The binder covered a mixed surface of endoribonuclease YbeY from an Actinomycetes bacterium, running from exposed β-strands across a tryptophan-bearing helix and its neighboring loops to a histidine-rich region. All structures and binding effects described here were computed, and none was tested by experiment.

Target sequence: MTVELVNRSGALIPENEIVSLIDFGIGYMELNPECEISMSFVDVQEMEELHIKWMQEDGPTDVLSFPMDMPEKKGDVVTLGDIVISPAVAAKQALDAGHSTEHEMYILVTHGLLHILGYDHADKDEEKIMFALQEKIVEEWKNK

Starting sequence of the 63-residue minibinder: MSARELLRLILDLIESSEVEAIPLSPDVIMVRVREGGRYRFVRIRVEGDRLRVRLSKRAVRER

This is the structural model for those sequences.
Amino acid sequence: MTVELVNRSGALIPENEIVSLIDFGIGYMELNPECEISMSFVDVQEMEELHIKWMQEDGPTDVLSFPMDMPEKKGDVVTLGDIVISPAVAAKQALDAGHSTEHEMYILVTHGLLHILGYDHADKDEEKIMFALQEKIVEEWKNK
Amino acid sequence: MSARELLRLILDLIESSEVEAIPLSPDVIMVRVREGGRYRFVRIRVEGDRLRVRLSKRAVRER
């Protein structure tokens, strides 16, 4: 199990569930379970600073993904990358969507994982594939 | 010199030279690198008594 999680946001987050979900997602995507990924949960001010520095956009965002390596052959152990999440933005989005903040964070964590794995939603076909996969992973993880 | 001491020295040097470095965790920093009008990153991680240094092949993504 090679998920590293750092919470410096000041918010309470479901750390054990998040680690479990990412580990599940790595297996679901047929990656070596020893692949490494890190997650950082940050406050809104830090996310605003990161958003400007890396995307040149003002204001906070919900998730930033820093992709590193992709397995070139089945069984490769690689560093997949790093995911940064704002629990404050997740809470606001959860309220707007009518579900729990925990559920929103499960969605965002999985979304970040898929971006690291090269999935995108730049067009409708990519969006359909990525969001369907995202939904499937979260639902199957919840029902295991 | 330990890997963590080396990492701290690198961070101090970066702060004095107008290169942007962003700590993501106690063991990981990201250095923003400009390449051909685009930004990539160098990931530096402490691993025991060594530093692993990797240049990204892909850009940072947001939602």
């Amino acid at each position: 199990m090679t998920v590293e999680l750092v919470n410096r946001s000041g918010a309470l987050i479901p750390e054990n569930e998040i680690v479990s979900l990412i580990d599940f997602g790595i297996g679901y995507m047929e990656l070596n379970p020893e692949c490494e990924i890190s997650m950082s949960f940050v406050d809104v001010q830090e996310m605003e600073e990161l958003h400007i520095k890396w995307m040149q956009e003002d204001g906070p965002t919900d998730v930033l993904s820093f992709p590193m390596d992709m397995p070139e052959k089945k069984g490769d152990v690689v560093t997949l990358g790093d995911i940064v999440i704002s629990p404050a933005v997740a809470a606001k989005q959860a309220l707007d969507a009518g579900h729990s903040t925990e559920h929103e964070m499960y969605i965002l964590v999985t979304h970040g994982l898929l971006h690291i794995l090269g999935y995108d939603h730049a067009d409708k076909d990519e969006e359909k594939i990525m969001f369907a996969l995202q939904e499937k992973i979260v639902e199957e993880w919840k029902n295991k | 010199m330990s890997a963590r001491e080396l990492l701290r020295l690198i961070l101090d040097l970066i702060e004095s030279s107008e290169v942007e470095a962003i700590p993501l965790s106690p063991d990981v920093i990201m250095v923003r690198v400009r390449e051909g009008g685009r930004y990539r990153f160098v990931r530096i991680r402490v691993e025991g008594d060594r530093l692993r240094v990797r240049l990204s092949k892909r850009a940072v993504r947001e939602r």

Each step introduced mutations into the best design so far and was compared with that design.

In step 1, I22V+L24I+R61K+E62A was predicted to strengthen binding and became the best design so far. The starting binder had no reliable placement on the target, whereas the variant engaged it through both the first strand and the C-terminal loop. In the strand, Val22 lay against target Leu50, Lys53 and Trp54, while Ile24 made backbone hydrogen bonds to target Arg8 and Ser40 and touched Phe66, Asp82 and Val84. In the loop, Lys61 paired its backbone with that of target Ser65, rested on His115 and formed a salt bridge with Asp120. Binder Ala62 met target Met55. No single mutation could be credited with the gain.

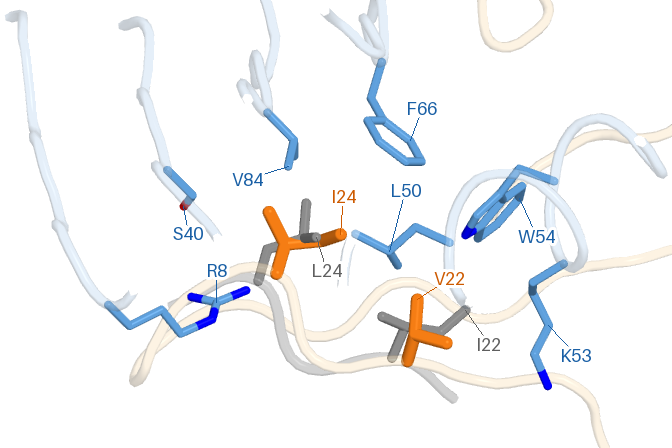
Binder mutations L24I and I22V near target Arg8, Ser40, Leu50 and Trp54, with old side chains in gray, new ones in orange and target residues in blue. The close-ups each come from a single predicted structure, whose polar contacts are dashed; some don't hold up in repeat predictions, and the text doesn't count them.

Step 2, M30F+R40V, was predicted to weaken binding greatly and was discarded. Met30, in the binder's second strand, had fitted against target Trp54, Phe66 and Asp82, while Arg40 in the third strand had only grazed Trp54. The variant could not be placed with confidence. A rigid ring may have fitted poorly where flexible methionine had sat, although an effect of R40V could not be excluded.

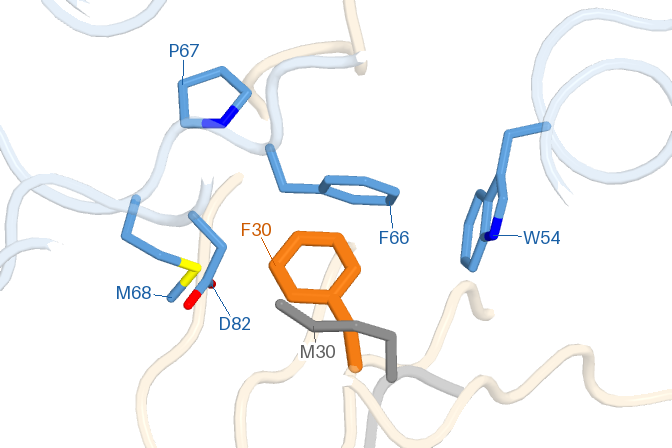
Binder mutation M30F beside target Trp54, Phe66 and Asp82.

V22I+M30L, in step 3, strengthened predicted binding, and both mutations were kept. Restoring binder Ile22 preserved contact with target Leu50 and Trp54 and exchanged Lys53 for Phe66, a more hydrophobic partner. Binder Leu30 stayed against target Phe66 and Asp82 but did not reach Trp54. Nearby, binder Ser25 gained a hydrogen bond to target Glu4, while binder Ile24 and Pro26 lost some packing. The two aliphatic side chains may together have suited this aromatic patch better.

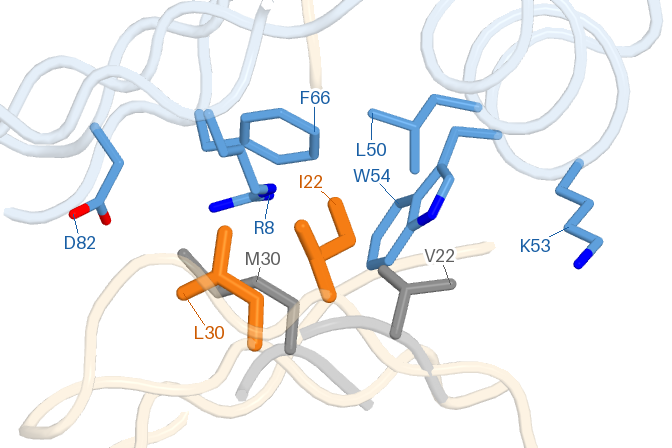
Binder mutations V22I and M30L with target Leu50, Trp54, Phe66 and Asp82.

Step 4 introduced I22V+A59E, which left predicted binding essentially unchanged and was not adopted. The shorter binder Val22 kept target Leu50 and Trp54 but lost Phe66. Glu59 in the binder's C-terminal loop, like the alanine before it, merely brushed target Ser65 and Pro67. Both mutations appeared tolerable, presumably because one was conservative and the other lay at the margin of the interface.

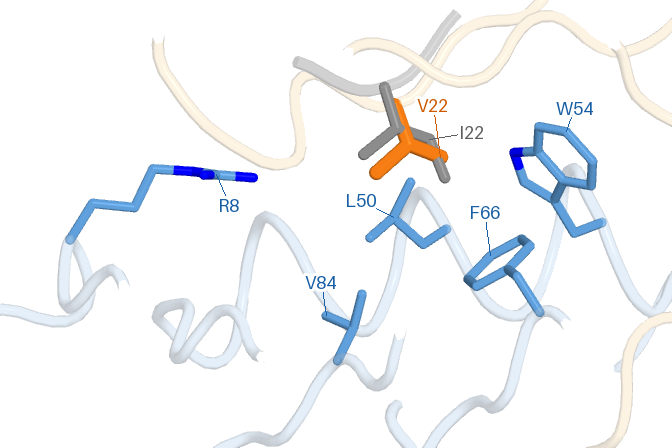
Binder mutation I22V near target Leu50, Trp54 and Phe66.

With F41D+R43H in step 5, binding was predicted to weaken sharply, and the pair was rejected. Both positions lay in the binder's third strand. Phe41 had nestled among target Trp54, Phe66, Pro67 and Met68, and Arg43 had touched target Met68 and Thr79 while forming a salt bridge with Asp82. No dependable complex emerged for the variant. Placing a carboxylate in a hydrophobic patch and removing a complementary positive charge were both plausible causes.

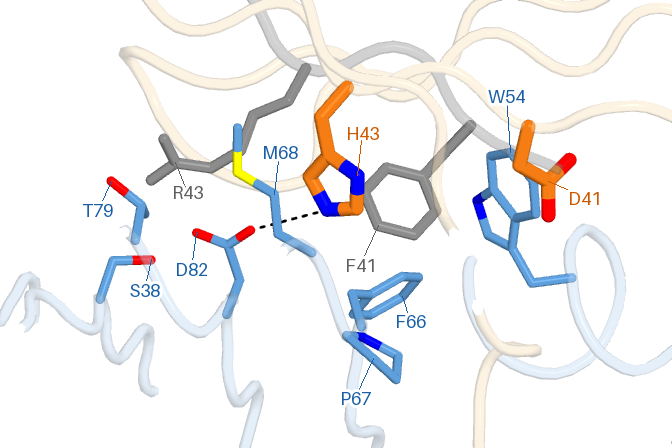
Binder mutations R43H and F41D with target Trp54, Phe66, Met68 and Asp82.

Step 6 combined E20S+I22A+I24V+R54I, was predicted to weaken binding severely, and was dropped. The mutations removed the charges behind the salt bridges from binder Glu20 to target Lys53 and from binder Arg54 to target Asp69. They also shortened both first-strand isoleucines, including the one that had reached target Leu50, Trp54 and Phe66. The binder's position became uncertain, and the losses of charge and packing could not be separated.

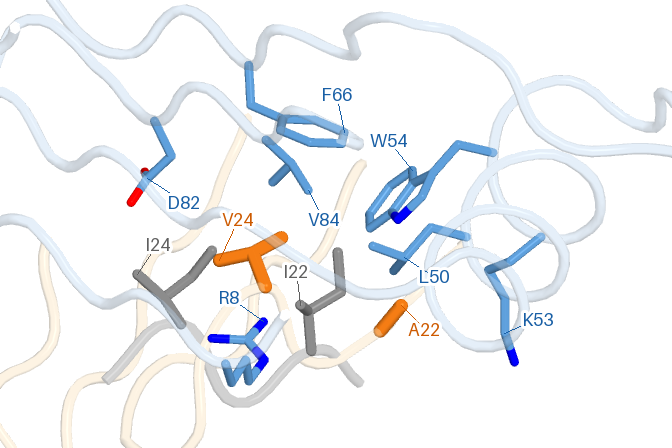
Binder mutations I24V and I22A near target Leu50, Trp54, Phe66 and Asp82.

In step 7, E20K+R54I also greatly weakened predicted binding and was set aside. Again there was no reliable placement. Binder Lys20 would have put a positive charge beside target Lys53, and Ile54 in the fourth strand could not replace an arginine that had both lain along target Met68 and paired with Asp69. Its presence in this variant and the preceding one cast suspicion on R54I, without isolating it.

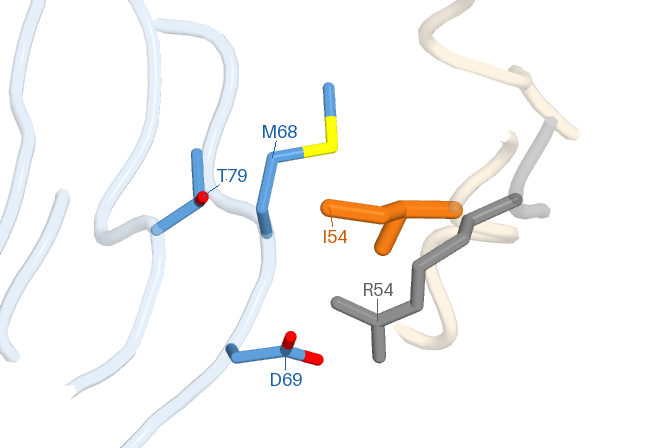
Binder mutation R54I beside target Met68, Asp69 and Thr79.

E18G+E20A, in step 8, was predicted to strengthen binding and was carried forward. Binder loop position 18 made no steady target contact before or after. Ala20 gave up the salt bridge with target Lys53 but still touched that residue and now met Trp54. Binder Leu30 also gained contact with target Trp54, and binder Tyr39 formed a hydrogen bond to target Gln56, although binder Ile24 lost its bond to target Arg8. The salt bridge at position 20 thus appeared dispensable, which pointed further toward Arg54 as an important loss in the two preceding steps.

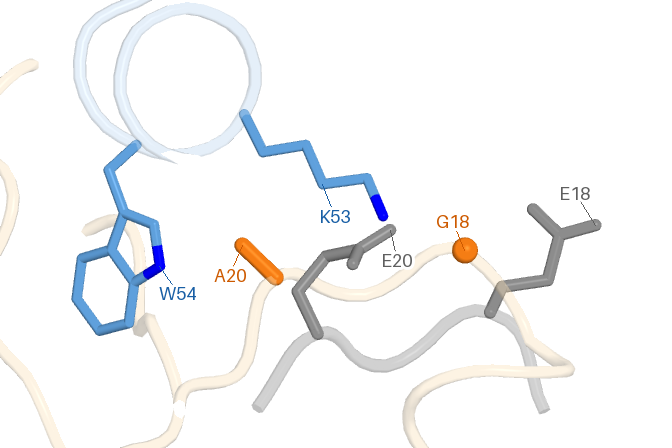
Binder mutations E20A and E18G with target Lys53 and Trp54.

Step 9, L30I+K61L, weakened predicted binding and was not retained. Binder Ile30 touched the same target residues as leucine had. Binder Leu61 preserved the backbone pairing with target Ser65 and the packing against His115, but could not form the salt bridge with Asp120. That missing charge pair was the likeliest explanation.

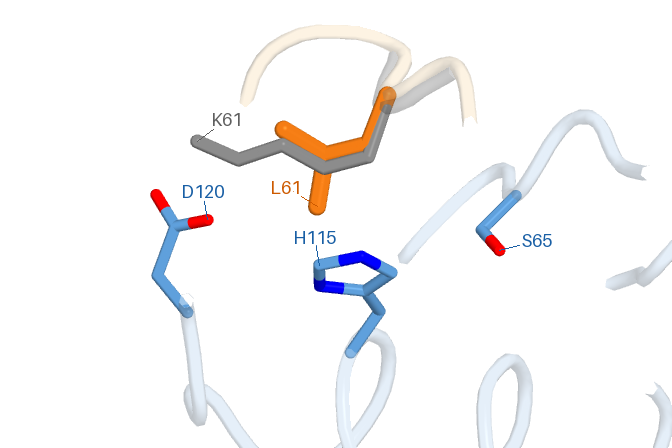
Binder mutation K61L near target Ser65, His115 and Asp120.

For I24F+L55I in step 10, the prediction was much weaker binding, and the best design so far stood. Binder Phe24 spread across target Ser38, Met39, Ser40, Asp82, Ile83 and Val84, and its backbone hydrogen bond moved from Ser40 to Arg8. Binder position 55 remained peripheral. Elsewhere, binder Ala20 and Tyr39 lost contact with target Trp54, and Tyr39 lost its bond to target Gln56. The larger ring may have gained local packing at the expense of the fit around the target helix.

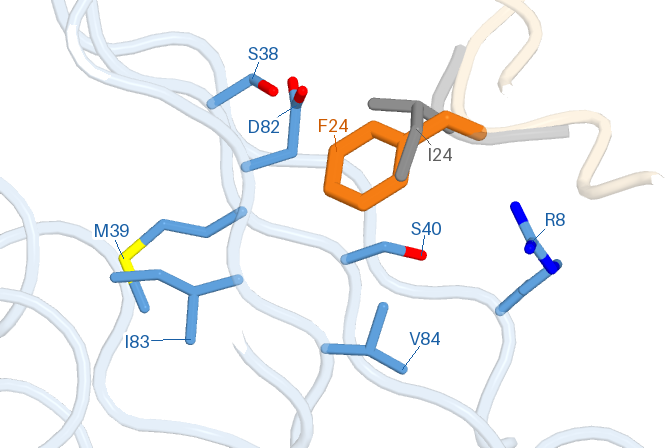
Binder mutation I24F with target Arg8, Ser38, Ser40, Asp82 and Val84.

Step 11 brought L30F+A62L, which was predicted to weaken binding substantially and was discarded. Binder Phe30 added target Met68 to the contacts of leucine, and binder Leu62 still met target Met55. However, the binder shifted, gaining some contacts while its Ala20 left target Lys53 and Trp54 and its Ser25 lost the bond to target Glu4. Together with step 2, this suggested that phenylalanine was too bulky for position 30, though it was never introduced alone.

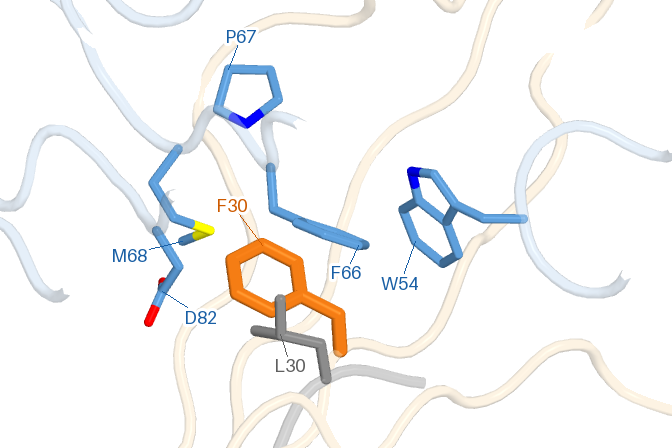
Binder mutation L30F beside target Trp54, Phe66, Met68 and Asp82.

In step 12, I24H+Y39W+F41I+K61E was predicted to weaken binding greatly, so none of the four was kept. Binder His24 formed hydrogen bonds with target Ser38 and Ser40, but Trp39 lost the steady contacts that tyrosine had made with target Trp54, Met55 and Gln56. Binder Ile41 no longer reached target Pro67. Binder Glu61 lost the backbone pairing with target Ser65 and placed a negative charge near Asp120. Repulsion and reduced packing probably outweighed the new polar contacts.

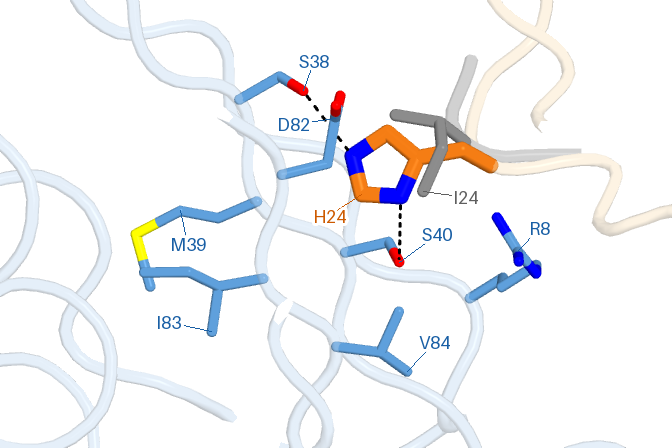
Binder mutation I24H near target Arg8, Ser38, Ser40 and Asp82.

F41Y+S56G, in step 13, led to far weaker predicted binding and was rejected. Binder Tyr41 gained a hydrogen bond to the backbone of target Pro67 but lost Met68, and binder Tyr39 came away from target Trp54. Binder loop position 56 made only glancing contact in either form. These modest changes did not fully explain so large an effect. The added hydroxyl may have displaced the ring, or glycine may have loosened the loop.

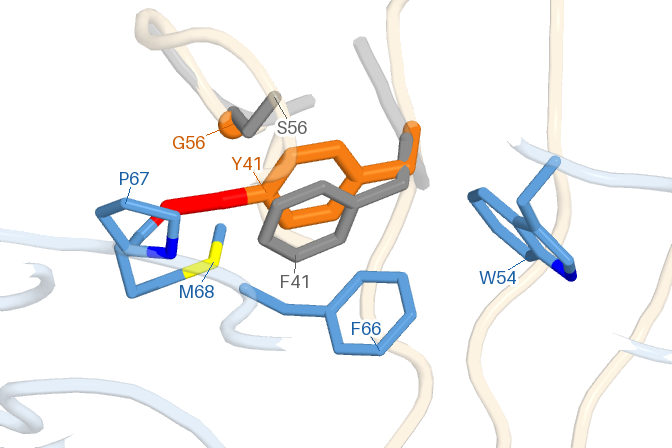
Binder mutations F41Y and S56G with target Trp54, Phe66, Pro67 and Met68.

Step 14, R58E+K61A, was predicted to weaken binding and was not adopted. Binder Arg58 had lain against target Pro67 and Met70 and donated a hydrogen bond to the backbone of Ile116, whereas Glu58 kept only Pro67. Binder Ala61 retained target Ser65 and His115 but lost the salt bridge with Asp120. This echoed step 9 and suggested that the long, basic side chains of this loop added to what its backbone provided.

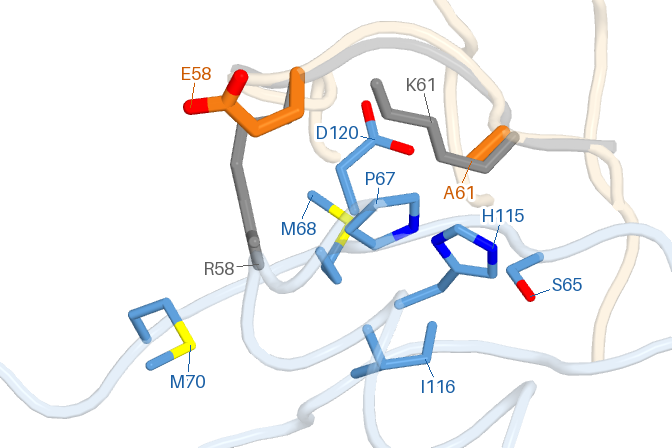
Binder mutations K61A and R58E near target Pro67, Met70, Ile116 and Asp120.

In step 15, P23M+R32Q was predicted to strengthen binding, giving a new best design so far. Met23 in the binder's first strand kept the backbone hydrogen bond to target Arg8. Gln32 in the second strand, like arginine, bonded to the backbone of target Lys53 and rested on Trp54. Binder Ile24 regained its backbone bond to target Arg8, but binder Ala20 and Ile22 lost aromatic contacts, and binder Asp27 approached the like-charged target Glu4. The contacts offered no clear reason for the gain.

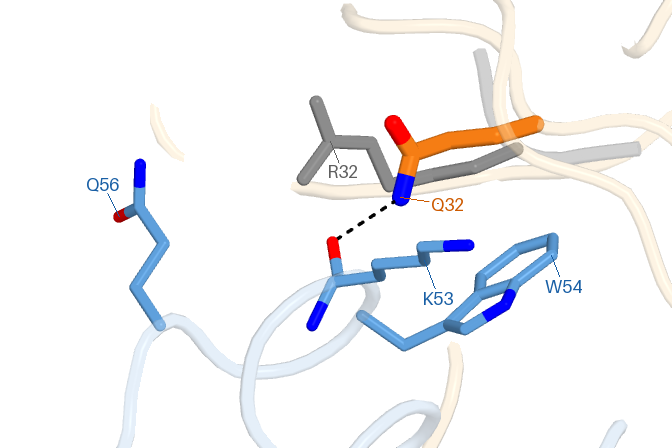
Binder mutation R32Q beside target Lys53, Trp54 and Gln56.

With I22V+R63H in step 16, predicted binding weakened, and the pair was dropped. The binder's terminal Arg63 had made backbone hydrogen bonds to target His111, His115 and His121. His63 lost these bonds, instead bonding to target Asp62 and leaning on His111, while keeping the backbone pairing with Val63. Binder Val22 touched target Leu50 and Trp54. Because I22V had been tolerated in step 4, the altered terminus was the more likely cause.

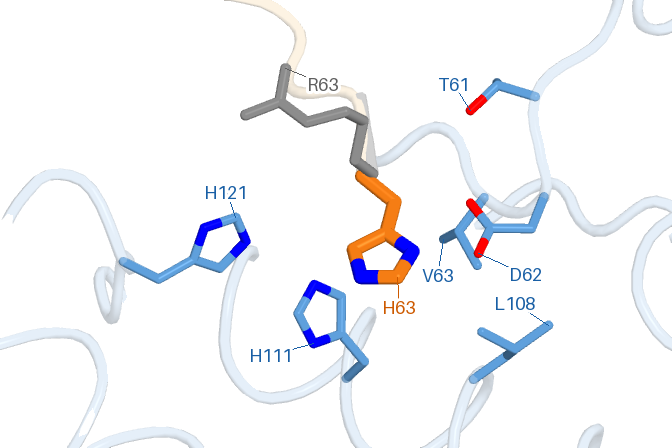
Binder mutation R63H with target Asp62, Val63, His111 and His121.

Step 17 introduced M23W+L30S+Q32K+Y39F, which was predicted to weaken binding severely and was discarded. The variant had no trustworthy placement. Binder Ser30 offered little of the hydrophobic bulk that leucine had set against target Phe66, and binder Phe39 lacked the hydroxyl suited to bonding with target Gln56. Binder Trp23 and Lys32 may also have disturbed the hydrogen bonds to target Arg8 and Lys53. Their individual effects remained unresolved.

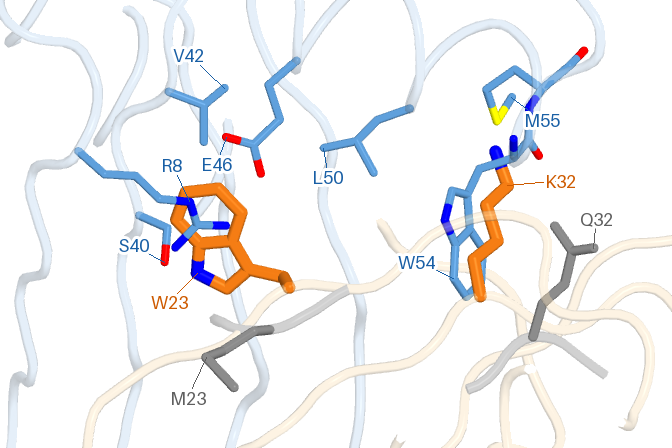
Binder mutations M23W and Q32K, laid onto the earlier design's pose, near target Arg8, Leu50 and Trp54.

The best design overall came from step 15 and was predicted to bind far more strongly than the start, with a confidently modeled interface. It carried E18G+E20A+P23M+L24I+M30L+R32Q+R61K+E62A, position 22 having returned to isoleucine.

Final sequence: MSARELLRLILDLIESSGVAAIMISPDVILVQVREGGRYRFVRIRVEGDRLRVRLSKRAVKAR

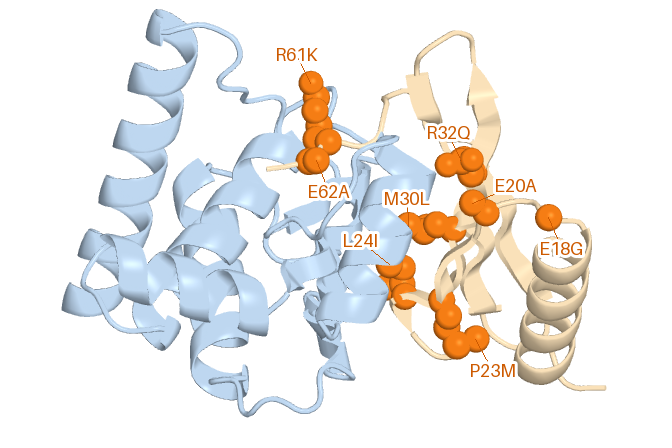
The whole final complex, with the target in pale blue, the binder in pale orange and side chains that differ from the start as orange spheres.

The predictions favored a binder that covered target Trp54, Phe66, Pro67 and Met68 with closely fitted hydrophobic side chains: phenylalanine at binder position 41, leucine at 30 and valine at 60. Beside these, binder Tyr39 and Gln32 combined packing against target Trp54 with hydrogen bonds. Alanine suited binder positions 20 and 62, and isoleucine suited 22 and 24, with valine tolerated at 22. Backbone hydrogen bonds held both ends of the site, joining binder positions 23 and 24 to target Arg8 and Ser40, and binder positions 61 and 63 to target Ser65, Val63 and the histidine cluster.

Around this core, the predictions favored basic side chains, with binder Arg43, Arg45, Arg54 and Lys61 facing target Asp82, Glu36, Asp69 and Asp120, respectively, and arginine retained at binder positions 58 and 63. They disfavored variants with rings at binder positions 24 or 30, replacements for Tyr39 or Phe41, or loss of positive charge at 43, 54, 58, 61 or 63. Because mutations always came in groups, each of these preferences remained an inference.